Client: My target is a carrier domain-containing protein from Actinoplanes utahensis, possibly just one domain of it, and my starting design is a 91-residue minibinder.

Target: MGMGEAQPTEEAVLAMWAGILPHSPGPGVDFFDAGGQSLHLVQFLQQVYQRYRVDLEVTELFAEEFTARRAAAVIARAMEADAEVDDLADRLADLPEEEVMALLSDQTVEG

Starting design: NPLHEKNKRLVRRLIMAGDLLLNLVLYSAFSVKTIERFIEETEEEFTELAEEAIEEEEDEELIEELKEAFEYFLEEVKEAKEALEERKKRQ

How does it sit?

Consultant: The structures and outcomes here are all computational predictions, informed guesses rather than measured results. The binder's first two helices and their connecting loop cover a largely hydrophobic patch. Binder L20 nestles against target L41, V42, V58 and F62, while loop residue F30 lies on target L45, Q46 and Y49. The second helix passes the target's acidic D55 and E57.

Client: What about A17L/F38L/E41N/T42I? Binder A17 touches target F62, F38 and T42 touch target V58, and E41 sits near the like charge of target E57.

Consultant: That variant ranks worse, so the start remains the running best. L17 and I42 keep their partners, but L38 only grazes the target, and binder L20 loses target F62. Looser packing may outweigh any relief from repulsion.

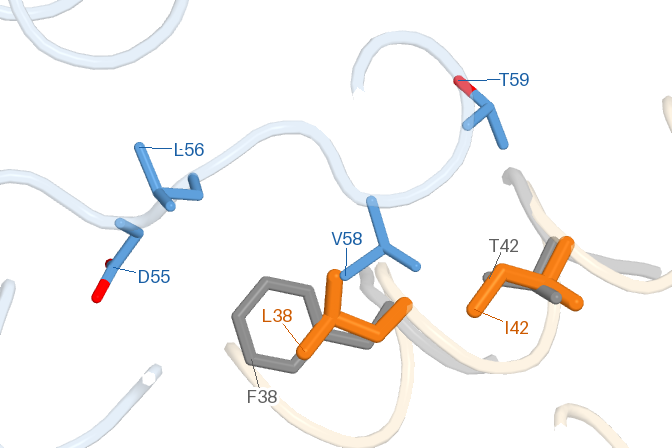
F38L and T42I near target D55, L56, V58 and T59, with old side chains gray, new ones orange and target residues blue. Here and below, any dashes link polar atoms that lie close in one sampled model; the text follows the consensus of the predictions, so the two can differ.

Client: And T34N, where the threonine rests against target D55?

Consultant: It scores below the start and is dropped. The asparagine forms a hydrogen bond to D55, but perhaps that gains little where water competes.

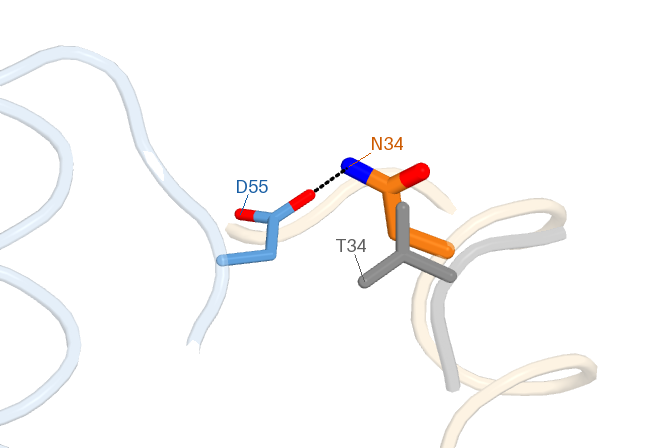
T34N beside target D55.

Client: How about R13K/F38M? R13 forms a salt bridge with target D30 and touches target F62; F38 lies on target V58.

Consultant: A predicted gain, and the new running best. K13 gives up the salt bridge, stays on F62 and hydrogen-bonds to its backbone, while M38 just brushes target L56. The new bond may help, but neither change is isolated.

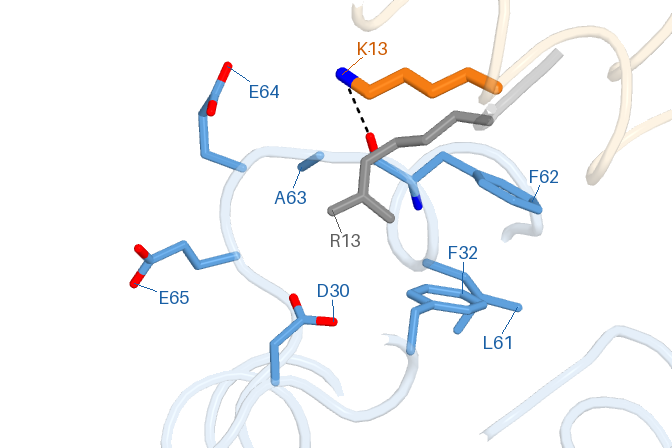
R13K with target D30, F32 and L61 through E65.

Client: Y27 leans on target L39. What does Y27Q do?

Consultant: The ranking hardly moves, so tyrosine stays. Glutamine still reaches L39, suggesting that this contact needs no aromatic ring.

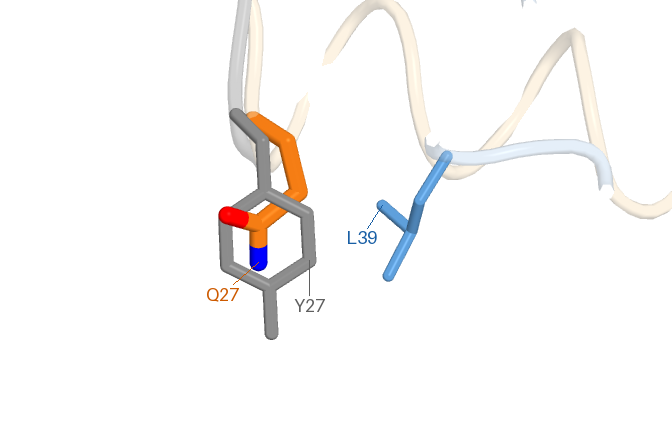
Y27Q beside target L39.

Client: What of L24R/F30Y? L24 touches target V42, and F30 covers target L45, Q46 and Y49.

Consultant: A large predicted loss, and both are discarded. The model cannot place this binder with confidence. Adding a charge and a hydroxyl to hydrophobic contacts could be costly, though either change might be responsible.

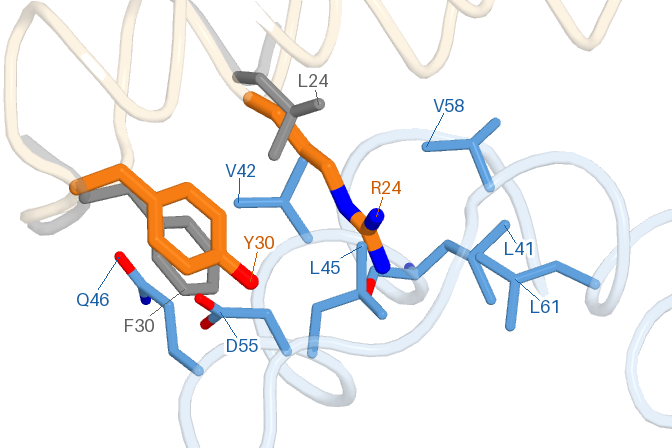
L24R and F30Y laid onto the earlier design's pose, near target V42, L45, Q46 and their neighbors.

Client: And K13A? The lysine touches target F62 and bonds to its backbone.

Consultant: It ranks better and becomes the running best. Alanine keeps the F62 contact without the bond, and binder E45 gains a hydrogen bond to target T59, though it also nears target E57. A small side chain may let the helix settle more comfortably.

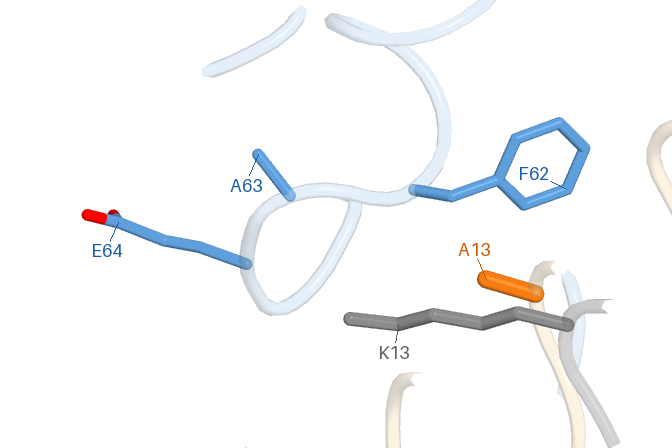
K13A near target F62, A63 and E64.

Client: What about Y27L, at the tyrosine touching target L39?

Consultant: This scores below the running best and is set aside. Leucine only skims target L39, V42 and Q46. Since glutamine holds the contact, reach and shape probably matter more here than hydrophobicity.

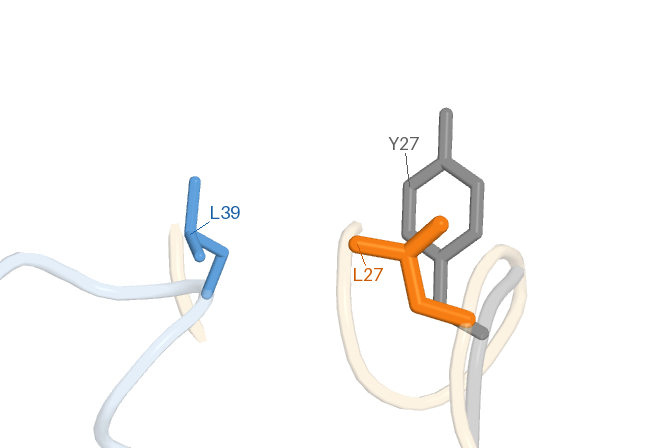
Y27L beside target L39.

Client: How does A29M/F46R fare? A29's backbone hydrogen-bonds to target Q46, and binder F46 rests on target T59 and F62.

Consultant: It ranks worse, so neither is kept. M29 retains the bond and adds side-chain contact with Q46, but R46 scarcely meets F62, and binder L20 loses target V42. Replacing the ring with a charge is a plausible, unproven cause.

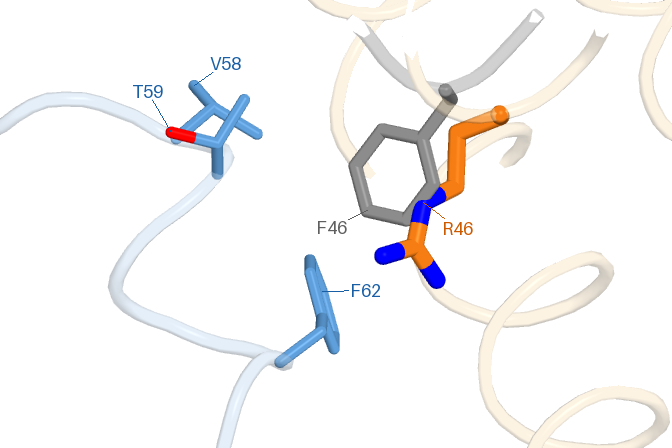
F46R near target V58, T59 and F62.

Client: And F46Y, at that same ring on target T59 and F62?

Consultant: It scores above the running best and takes its place. Tyrosine keeps T59 but leaves F62, and binder L20 loses target V42 here too. The contacts don't explain the gain.

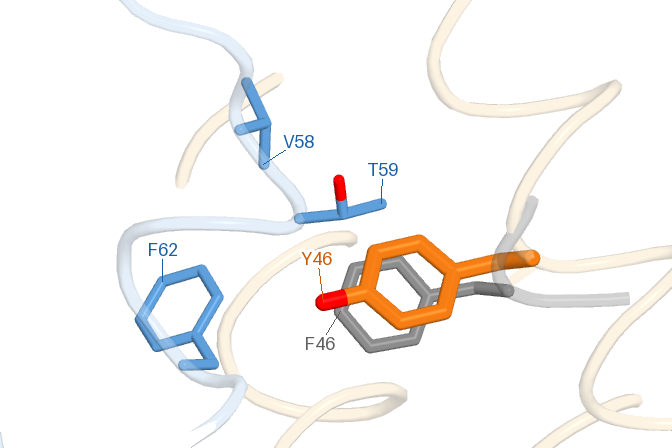
F46Y near target V58, T59 and F62.

Client: E71, in the binder's third helix, has no lasting target contact. What about E71K?

Consultant: It ranks about level, and glutamate stays. Lysine finds no partner either, so the position seems too remote to matter.

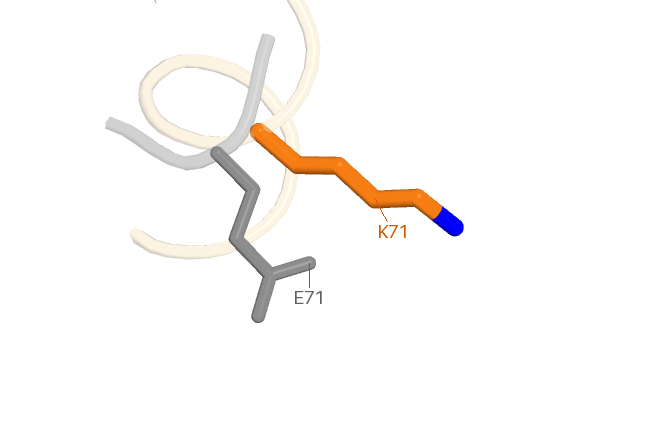
E71K, with no target residue near enough to draw.

Client: What about M16G/N23D/E41K/E44R? M16 touches target F32 and F62, and N23 bonds to target S38 and touches target L39. E41 and E44 have no consistent partners.

Consultant: A predicted gain, and all four enter the running best. K41 lies against target E57 and forms a salt bridge. D23 keeps the asparagine's contacts, G16 barely reaches F62, and R44 stays unpaired. Matching the target's negative charge is a likely contributor, but the credit can't be divided.

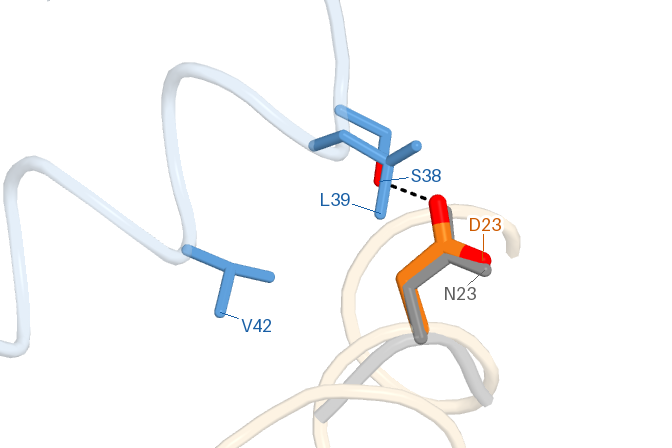
N23D near target S38, L39 and V42.

Client: And R37E, where the arginine forms a salt bridge with target D55?

Consultant: It scores about the same, so arginine stays. Glutamate makes no lasting contact, which suggests the bridge contributes little.

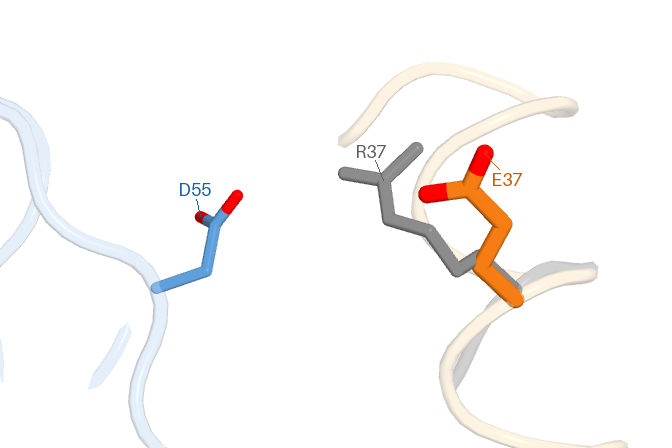
R37E beside target D55.

Client: How about R9H/F30G? R9 touches target E64, and F30 lies on target L45, Q46 and Y49.

Consultant: It ranks far worse and is dropped. H9 keeps E64 and bonds to target F62's backbone, but G30 loses the ring's contacts, and binder D23, A29 and R37 shed contacts too. Removing the loop's hydrophobic anchor is the likelier cause.

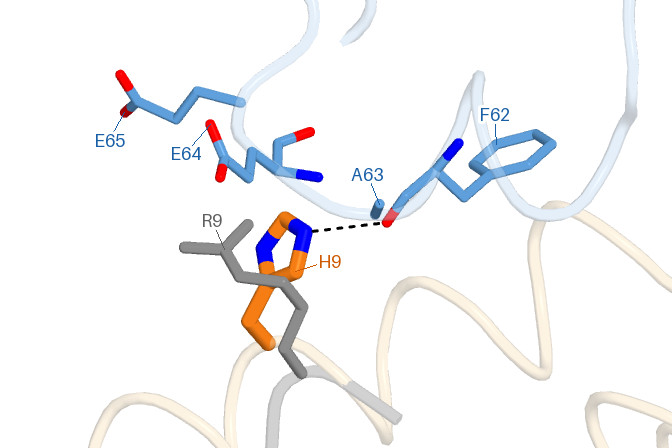
R9H near target F62, A63, E64 and E65.

Client: A17 touches target F62. What does A17G do?

Consultant: There is no clear predicted difference, and alanine remains. Glycine only grazes target V58 and F62, so the methyl group apparently adds little.

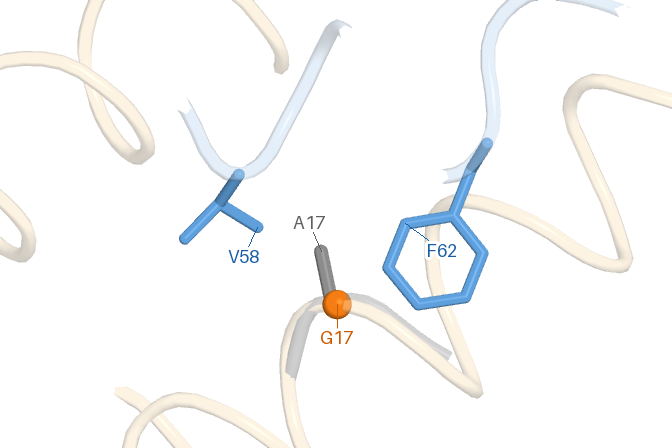
A17G near target V58 and F62.

Client: What of D23L/S28M/F30S/Y46Q? On the target, D23 meets S38 and L39, S28 brushes V42 and Q46, F30 covers L45, Q46 and Y49, and Y46 touches T59.

Consultant: A predicted loss, so none carries forward. L23 touches target S38 and L39 without the hydrogen bond, M28 finds no partner, and S30 merely brushes target D55. The new glutamine bonds to target T59. Losing F30 may again be costly, though it isn't isolated.

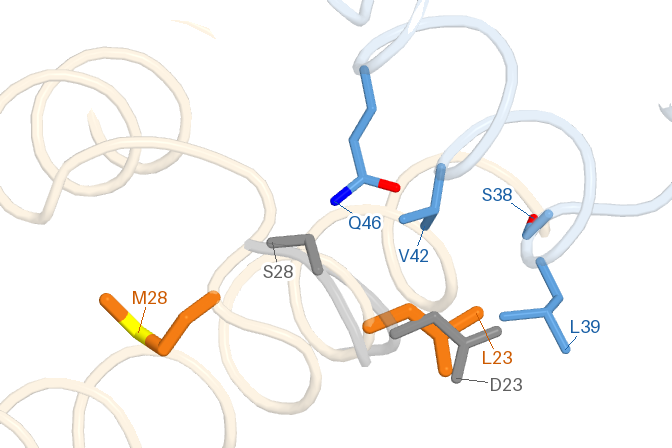
D23L and S28M near target S38, L39, V42 and Q46.

Client: And L21V/S28Y/M38E/Y46K? L21 grazes target V58, S28 grazes target V42 and Q46, M38 touches target D55, and Y46 touches target T59.

Consultant: It scores far below the running best and is discarded. No reliable binding arrangement emerges. Glutamate near D55, crowding in the loop or the lost ring could each contribute.

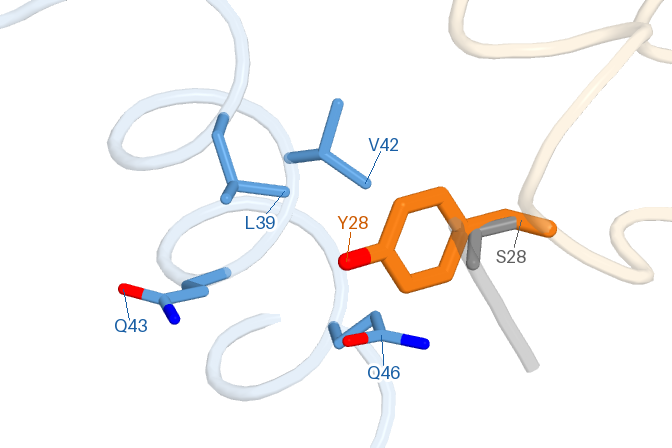
S28Y near target L39, V42, Q43 and Q46.

Client: What about G16R/K41H? G16 barely reaches target F62, and K41 forms a salt bridge with target E57.

Consultant: The ranking is essentially unchanged, so the running best stands. R16 lies against target F32 and F62, while H41 hydrogen-bonds to E57. Both may be tolerated, or their effects may cancel.

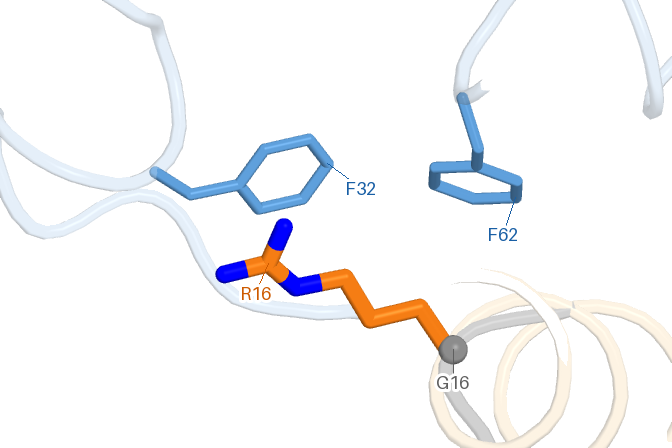
G16R near target F32 and F62.

Client: And A13V/K41L, with A13 on target F62 and K41 paired with target E57?

Consultant: A large predicted loss; neither is kept. V13 still touches F62, but L41 hardly meets E57, and binder R37, M38 and E45 lose interactions with target D55 or T59. Leucine cannot pair with the acid, and branched valine may also suit the helix poorly.

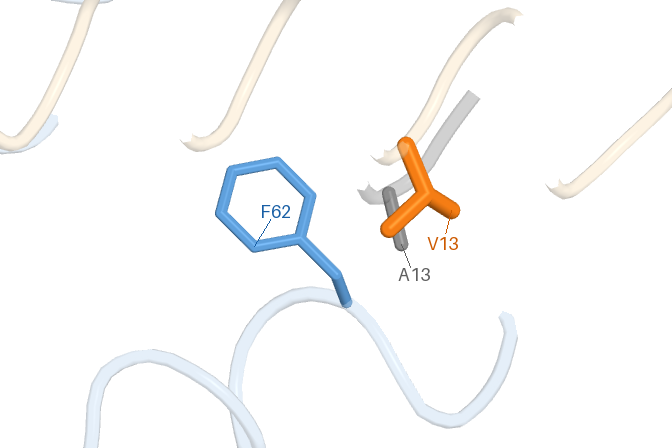
A13V beside target F62.

Client: Which design comes out best overall?

Consultant: The one carrying R13A/M16G/N23D/F38M/E41K/E44R/F46Y. It ranks far better than the start, with a confidently predicted interface.

Final design: NPLHEKNKRLVRALIGAGDLLLDLVLYSAFSVKTIERMIEKTEREYTELAEEAIEEEEDEELIEELKEAFEYFLEEVKEAKEALEERKKRQ

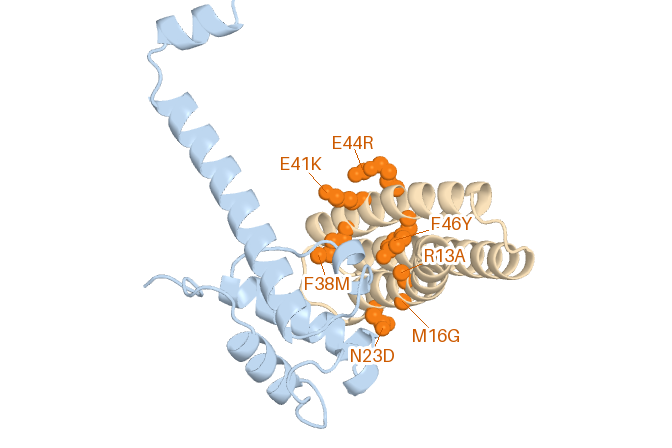
The final complex, with the target pale blue, the binder pale orange and side chains that differ from the start as orange spheres.

Client: So what does this target want from a binder?

Consultant: The predictions favor a hydrophobic center: binder L20 against target L41, L45, V58 and F62, L24 on target V42, and F30 on target L45, Q46 and Y49. L20 is never varied, and every variant replacing L24 or F30 ranks worse, though always with other changes.

Around that center, they favor alanine at binder position 13 beside target F62, tyrosine at 46 on target T59, and tyrosine or glutamine at 27 on target L39. Position 41 seems to suit lysine or histidine, which can pair with target E57, and position 23 keeps a polar side chain bonded to target S38.

They argue against asparagine at binder position 34 and leucine at 27 and, less certainly, against charges at 24 or 46 and the pairing of valine at 13 with leucine at 41. An extra hydrogen bond or salt bridge at the rim does not by itself ensure stronger predicted binding.